# Fitting a minibinder to a TRAM domain-containing protein

The target was a TRAM domain-containing protein from Actinomycetota, and the sequence used may cover just one domain.

Target sequence: MGSAYRVVVRRRGKTEKTRHDTLEGALDALQARLQELANRQRPHVERAFLREVEPGDQVAVRGELRGPRGLNAGIDVRGDGSAEAFTGRLSRQVVPREAGEDVYAALRRVAAPDGR

The site lay mostly on strands and loops, where many arginines were interspersed with acidic and hydrophobic residues. The binder was a helical miniprotein of 94 residues that initially could not be placed confidently on the target.

Starting sequence: SKDLENKKELLKEEFEELKKIAKNEGDKVMKLYEEIYNKILEDIKNDKSDFDIYKDAYDLIKNGKVSKSEKEKVKKYAEMILKSMFGYDPKDFQ

Predicted starting complex, target first:
Amino acid sequence: MGSAYRVVVRRRGKTEKTRHDTLEGALDALQARLQELANRQRPHVERAFLREVEPGDQVAVRGELRGPRGLNAGIDVRGDGSAEAFTGRLSRQVVPREAGEDVYAALRRVAAPDGR
Amino acid sequence: SKDLENKKELLKEEFEELKKIAKNEGDKVMKLYEEIYNKILEDIKNDKSDFDIYKDAYDLIKNGKVSKSEKEKVKKYAEMILKSMFGYDPKDFQ
């Protein structure tokens, strides 16, 4: 049984990977895991390199979806609970949300083949 | 461990993508990228904290034998890899 899609979730010091046969299964898994981890986050100020970091400046959890034909997209969840979808790997592009669309819907929109 | 193997695989994938992007940068810059990759890999194997890993990468860039503009470009890409690997905005470690 093939595993065409890979979900990678990163949370401070830990990396999780799962494999999925379908795009929808991968998207469902990514959303469920990020929502679970986001619910466990507390807003707080962190120190890095002698600099205090506000919760809204911290990417507390990152979820990525990787698939066939160069599919690379994901969601950053920040320490204040805000989230942002993106496409690409190193040269990432922010996915603007459309009216009435949450970040997960934005991700699903850009992950669909041919813009479906 | 599974976490360690996941991190090593992802680091390799990100560095391979960097090599495609930075192919035209010249030998000194590419060597610095490889030094950074090897150091991050070593730090992951030694279970260093995210903070120490960022610090080690910044130290290599600071001490690199490349121009100031080349250091800024290397810093940009190294920060992209580290953010991809560890999920924190690089400015959190400045």
């Amino acid at each position: 049984m093939g595993s065409a899609y890979r979900v990678v979730v990163r949370r401070r010091g830990k990396t999780e990977k799962t494999r999925h046969d379908t795009l929808e299964g991968a998207l469902d898994a990514l959303q469920a895991r990020l929502q679970e981890l986001a619910n466990r986050q507390r807003p707080h100020v962190e120190r890095a390199f002698l600099r205090e970091v506000e919760p809204g400046d911290q990417v507390a959890v990152r979820g990525e979806l990787r698939g066939p034909r160069g599919l690379n997209a994901g969601i950053d969840v920040r320490g204040d609970g805000s989230a942002e979808a993106f496409t690409g790997r190193l040269s990432r592009q922010v996915v603007p949300r459309e009216a009435g669309e949450d970040v997960y819907a934005a991700l699903r929109r850009v992950a669909a083949p041919d813009g479906r | 461990s599974k976490d360690l193997e996941n991190k090593k695989e992802l680091l390799k994938e990100e560095f391979e993508e960097l090599k495609k992007i930075a192919k035209n940068e010249g030998d000194k810059v590419m060597k610095l990228y490889e030094e950074i990759y090897n150091k991050i890999l070593e730090d992951i194997k030694n279970d260093k904290s995210d903070f120490d890993i960022y610090k080690d990468a910044y130290d290599l860039i600071k001490n690199g034998k490349v121009s100031k503009s080349e250091k800024e470009k290397v810093k940009k890409y190294a920060e992209m890899i580290l953010k991809s690997m560890f999920g924190y905005d690089p400015k959190d470690f400045q």

All structures, and every gain, loss or lack of change described here, were computed rather than measured. Each trial made one or more swaps in the reference, meaning the best design up to that point.

## Trial 1: D3E/K83Y

D3E/K83Y ranked lower than the starting design. It lengthened an acidic side chain in helix 1 and exchanged a positive charge for an aromatic ring in helix 4. Neither design had a reliable pose, so contacts could not explain the drop.

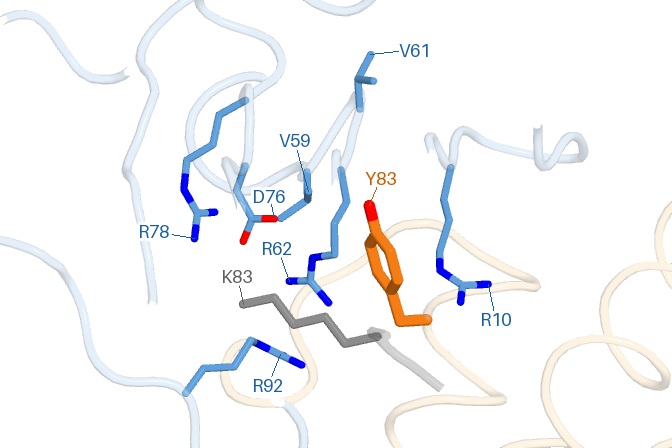
K83Y is shown near target Val59, Arg62 and Arg78, with the old side chain gray, the new one orange and target residues blue. In every panel, a dashed line is a polar contact in that particular model; the discussion ignores those that don't recur across predictions.

## Trial 2: L10Y

Predicted binding improved with L10Y, which became the reference. The binder now had a defined position, with its Tyr10 in helix 1 resting against target Val8 and Glu64 and hydrogen bonding to the latter. Unlike leucine, tyrosine offers a hydroxyl as well as a packing surface, which probably suited this polar strand.

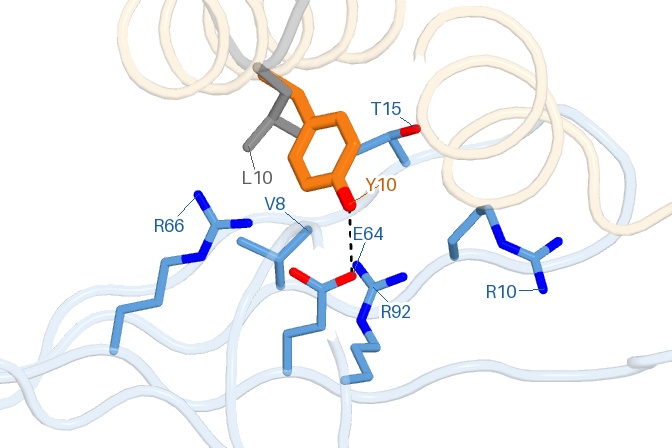
L10Y is shown with target Val8, Arg10 and Glu64.

## Trial 3: N6G/F51W

N6G/F51W was predicted to be severely damaging. Binder Asn6 in helix 1 had touched target Thr15 and hydrogen bonded to its backbone, while binder Phe51 in helix 3 had leaned on target Phe49. Afterward, the placement was uncertain. Glycine removes a side chain and can loosen a helix, and tryptophan adds bulk, so either swap could have been responsible.

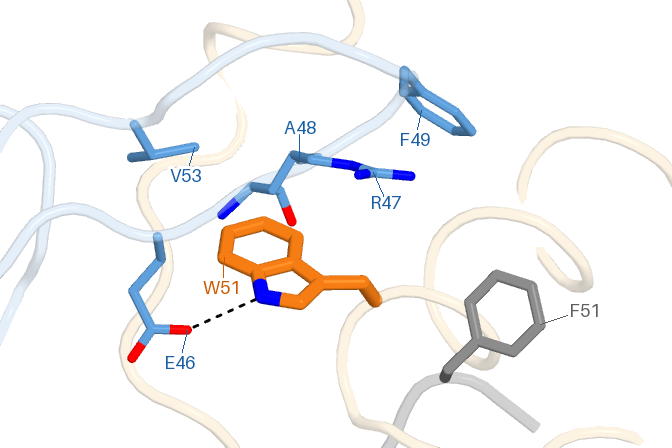
F51W appears beside target Ala48, Phe49 and Val53.

## Trial 4: E14F

E14F reduced predicted binding. Binder Glu14 in helix 1 had formed salt bridges with target Arg66 and Arg89, whereas the phenylalanine variant found no dependable pose. The cause could have been the lost charge or the size of the ring.

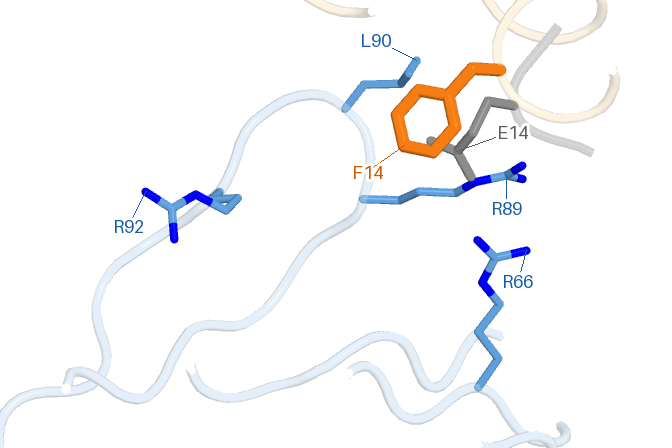
E14F is drawn with target Arg66, Arg89 and Leu90.

## Trial 5: I21E/S84N

With I21E/S84N, the design ranked far lower. Binder Ile21 in helix 1 had packed against target Leu90. Binder Ser84 in helix 4 had hydrogen bonded to target Arg62 and Arg92 and, through its own backbone, to target Arg10. The new complex was too uncertain to interpret, and neither swap could be blamed individually.

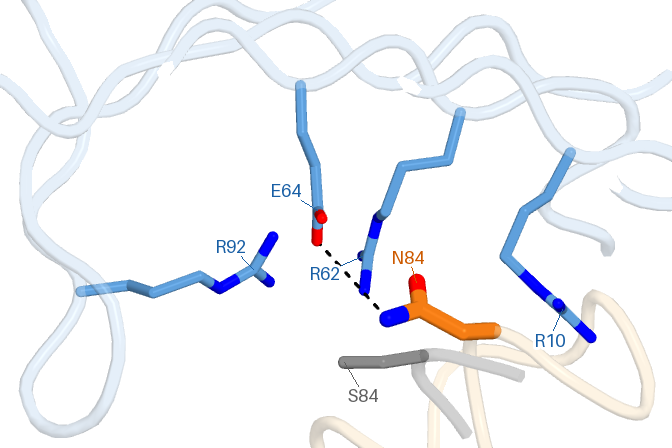
S84N is shown among target Arg10, Arg62, Glu64 and Arg92.

## Trial 6: M80K/K83Y

M80K/K83Y, both in helix 4, left predicted binding essentially unchanged and was not kept. Binder Lys80 preserved methionine's contact with target Leu90 and added a hydrogen bond to that residue's backbone. Binder Lys83 had only grazed target Arg10 and Val59, whereas tyrosine lay against target Val59 and Arg62 and hydrogen bonded to Arg78. The extra contacts brought no net benefit, for reasons they did not reveal.

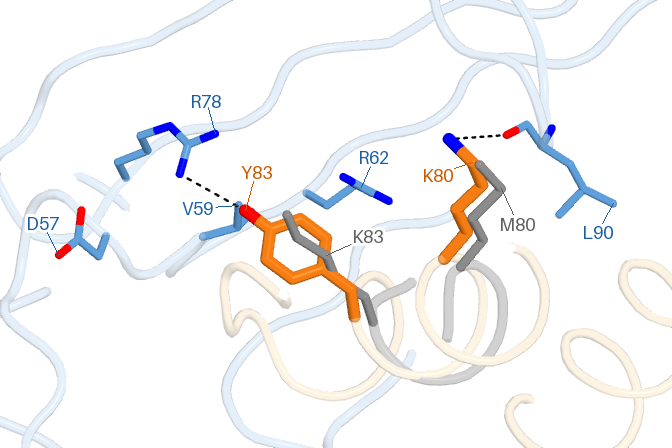
M80K and K83Y appear with target Val59, Arg62, Arg78 and Leu90.

## Trial 7: E17D

Predicted binding was sharply reduced by E17D. Binder Glu17 in helix 1 had lain along target Arg89 and Leu90, forming a salt bridge with the arginine. With aspartate, no convincing pose remained. Aspartate keeps the charge but is one carbon shorter, which suggested that reach and packing mattered here.

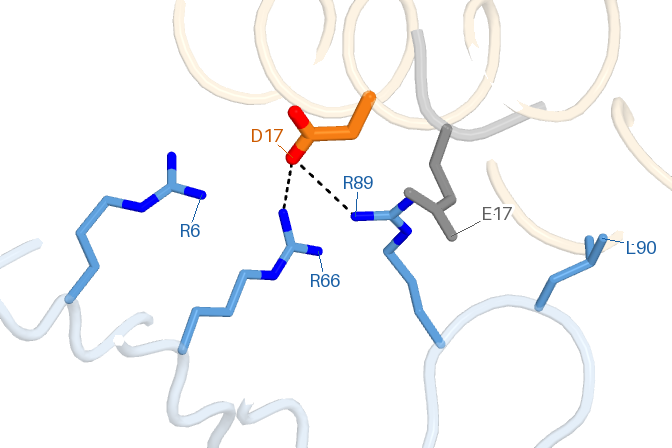
E17D is pictured near target Arg66, Arg89 and Leu90.

## Trial 8: F51L/K83Y

F51L/K83Y was predicted to be tolerated, ranking about level, and the reference stood. Binder Leu51 retained the contact with target Phe49 and also reached Ala48. Binder Tyr83 again replaced lysine's glancing contacts with packing against target Val59 and Arg62. In this pairing, at least, position 51 did not seem to need an aromatic ring.

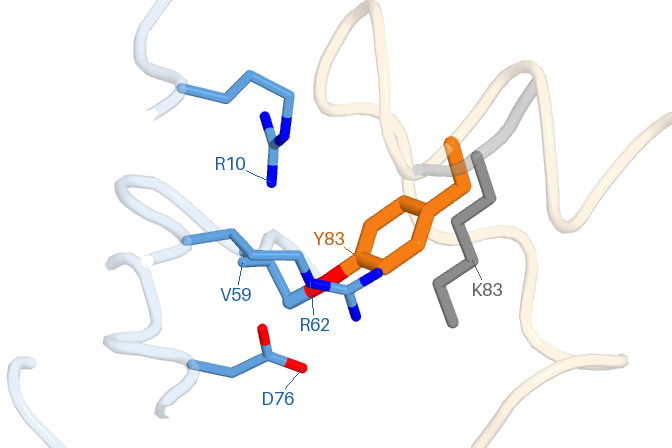
K83Y is drawn alongside target Arg10, Val59, Arg62 and Asp76.

## Trial 9: E14L/I21E

E14L/I21E ranked higher and joined L10Y in the reference. Binder Leu14 gave up glutamate's salt bridges and only brushed target Arg89, Leu90 and Arg92. Binder Glu21 still packed against target Leu90 but added hydrogen bonds to the side chain and backbone of target Ser91. Elsewhere, binder Asn6, Tyr10 and Met80 gained contacts with target Lys17, Thr15 and Ser91, respectively.

The new bonds to the target loop may have outweighed the lost salt bridges, though neither swap was tested alone. I21E had also been part of the damaging pair in trial 5, so its partner swap evidently mattered.

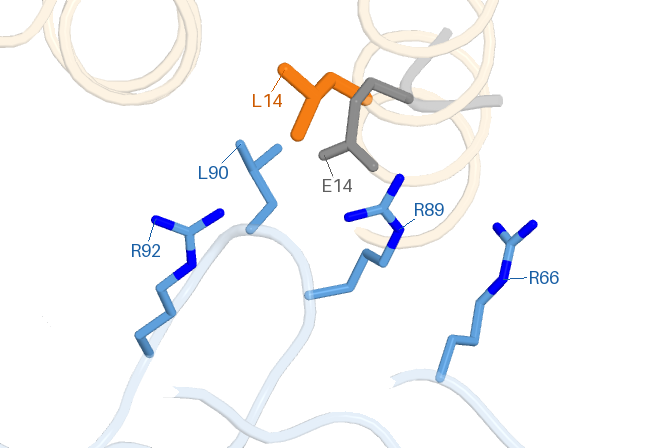
E14L is shown with target Arg66, Arg89, Leu90 and Arg92.

## Trial 10: Q94D

Predicted binding was about the same with Q94D, which was not carried forward. Neither glutamine nor aspartate at the binder's C-terminus made lasting contact with the target, so the added charge probably had no partner.

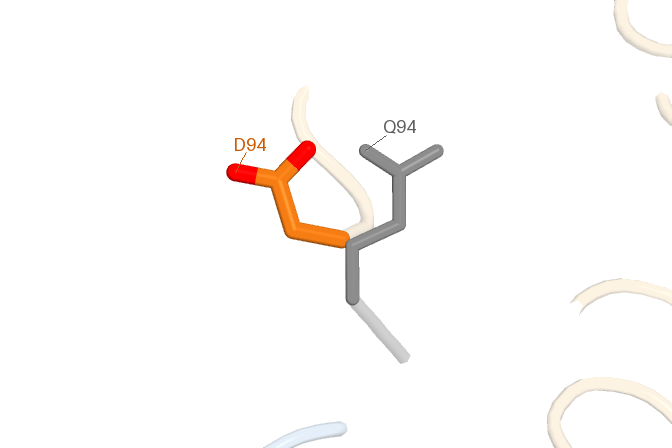
Q94D is shown with no target residue near enough to draw.

## Trial 11: K83Y/S84N

K83Y/S84N was predicted to be advantageous and entered the reference. Binder Lys83 had sat near the likewise positive target Arg78. Tyrosine hydrogen bonded to that arginine instead and packed against target Val59 and Arg92. Binder Asn84 kept serine's bond to target Arg62 but traded those to Arg10 and Arg92 for bonds to the target backbone at Arg89 and Leu90.

Helix 1 also adjusted: binder Tyr10 gained a hydrogen bond to target Arg62, while binder Asp3 and Asn6 lost theirs to target Thr15. Relief of repulsion and bonding to the loop may both have helped. Each swap had previously appeared without an overall gain, which suggested that context mattered.

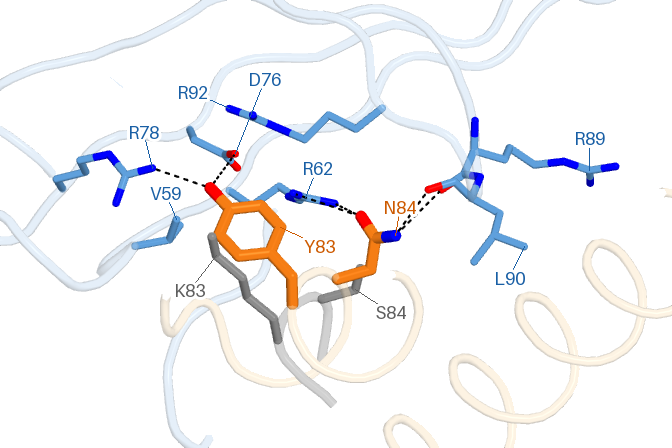
K83Y and S84N appear among target Val59, Arg62, Arg78, Arg89 and Leu90.

## Trial 12: L18V/Y88F

L18V/Y88F ranked far below the reference. In helix 1, binder Val18 touched target Leu90 as leucine had. Binder Tyr88, in a loop, had hydrogen bonded to target Arg12 and Gln58. Phenylalanine stayed against target Val53 and Gln58 but lost those bonds and the contact with target Glu46. Binder Leu14 also parted from target Leu90. The missing hydroxyl was a plausible cause, although the smaller valine may have contributed.

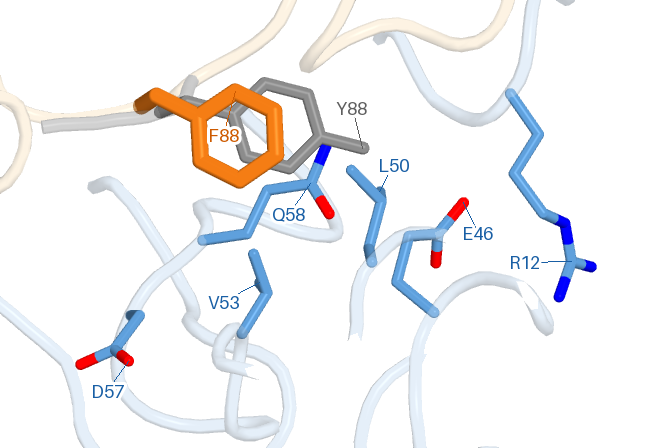
Y88F is drawn with target Arg12, Glu46, Val53 and Gln58.

## Trial 13: N84S/Y88F

N84S/Y88F greatly reduced predicted binding. Binder Ser84 recovered its earlier bonds but surrendered asparagine's hold on the target backbone at Arg89 and Leu90. Binder Phe88 rested on target Arg12 and Glu46 without tyrosine's hydrogen bonds. A second large drop involving Y88F strengthened the case for the hydroxyl without isolating it.

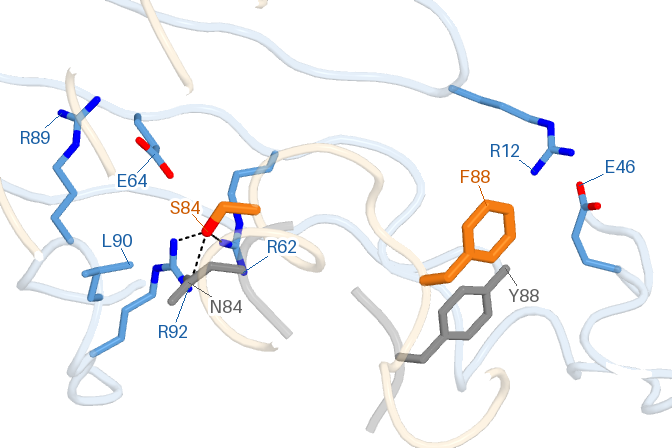
N84S and Y88F are shown with target Arg12, Glu46, Arg62, Arg89 and Leu90.

## Trial 14: Y83F

On its own, Y83F was predicted to be highly damaging. The binder's ring still met target Val59, but the hydrogen bond to target Arg78 and the packing against Arg92 disappeared. Binder Glu21 also lost a bond to target Ser91, and a new salt bridge between binder Glu13 and target Arg89 did not compensate. Since only a hydroxyl was removed, this arginine-lined spot appeared to favor a ring with a polar tip.

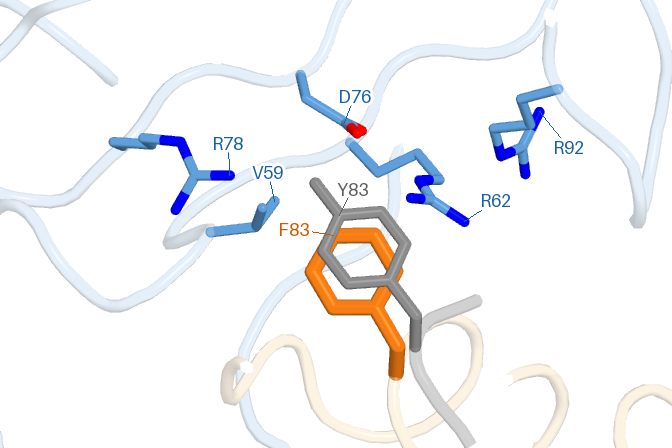
Y83F is pictured beside target Val59, Asp76, Arg78 and Arg92.

## Trial 15: I44L

I44L improved predicted binding and was added to the reference. Neither side chain at this helix 2 position touched the target consistently. Elsewhere, binder Glu13 gained a salt bridge with target Arg89, binder Lys20 no longer sat near that arginine, and binder Phe51 reached target Val53. Binder Tyr88 lost its hydrogen bond to target Arg12, which therefore seemed dispensable. The benefit was presumably indirect, perhaps arising from altered packing between the helices.

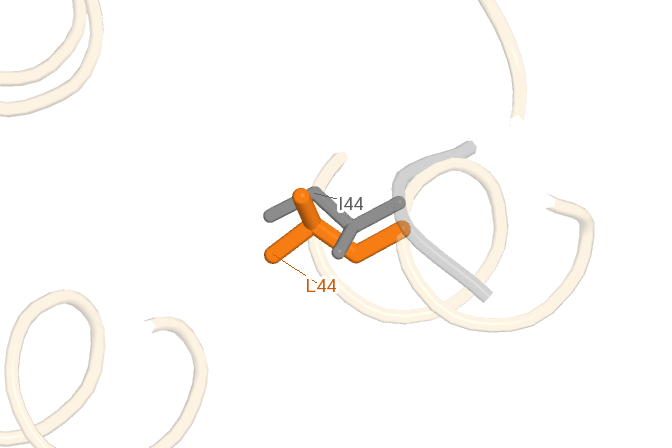
I44L is shown with no target residue within drawing distance.

## Trial 16: L14W

The L14W variant ranked much lower and was discarded. Binder Leu14 had nestled against target Leu90, whereas tryptophan left the binder without a reliable placement. Together with E14F, this suggested that position 14 had little room for an aromatic ring.

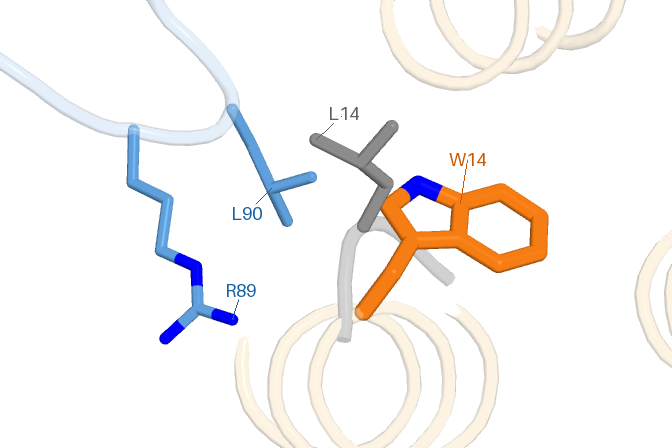
L14W appears next to target Arg89 and Leu90.

## The final design

The best design came from trial 15. It carried L10Y/E14L/I21E/I44L/K83Y/S84N, ranked far higher than the start and had a confidently predicted interface.

Final sequence: SKDLENKKEYLKELFEELKKEAKNEGDKVMKLYEEIYNKILEDLKNDKSDFDIYKDAYDLIKNGKVSKSEKEKVKKYAEMILYNMFGYDPKDFQ

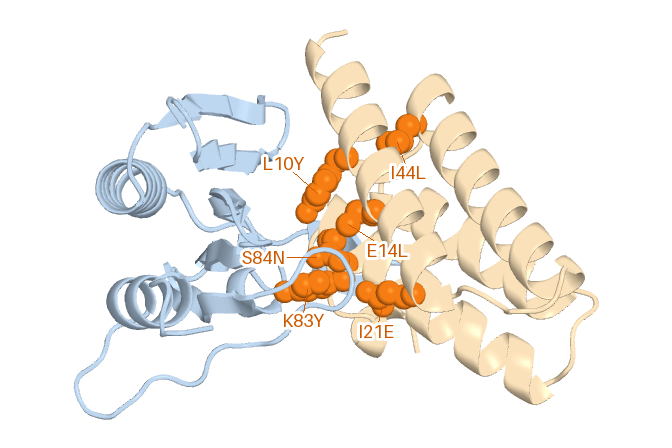
The whole final complex is shown with the target pale blue, the binder pale orange and the side chains that differ from the start as orange spheres.

## What this target wants from a binder

The predictions favored tyrosines that combined packing with hydrogen bonding. Binder Tyr10 bonded to target Arg62 and Glu64, binder Tyr83 to target Asp76 and Arg78, and binder Tyr88 to target Gln58. Single swaps supported the first two, while the evidence for Tyr88 came only from pairs.

They also favored surrounding target Leu90 with binder Leu14, Leu18, Tyr77, Met80 and the long side chain of Glu17. Polar binder residues Glu21 and Asn84, each adopted alongside another swap, hydrogen bonded to the same loop. Binder Glu9, Glu13 and Asp50 supplied negative charges for target Lys17, Arg66/Arg89 and Arg12, respectively, although none was varied. Phenylalanine or leucine appeared acceptable at binder position 51, and leucine was preferred over isoleucine at position 44.

The changes to avoid, by these predictions, were aromatic bulk at binder position 14, a shorter acid at 17, and removal of the hydroxyl at 83 and probably 88. Glycine at 6 combined with tryptophan at 51 was also strongly disfavored.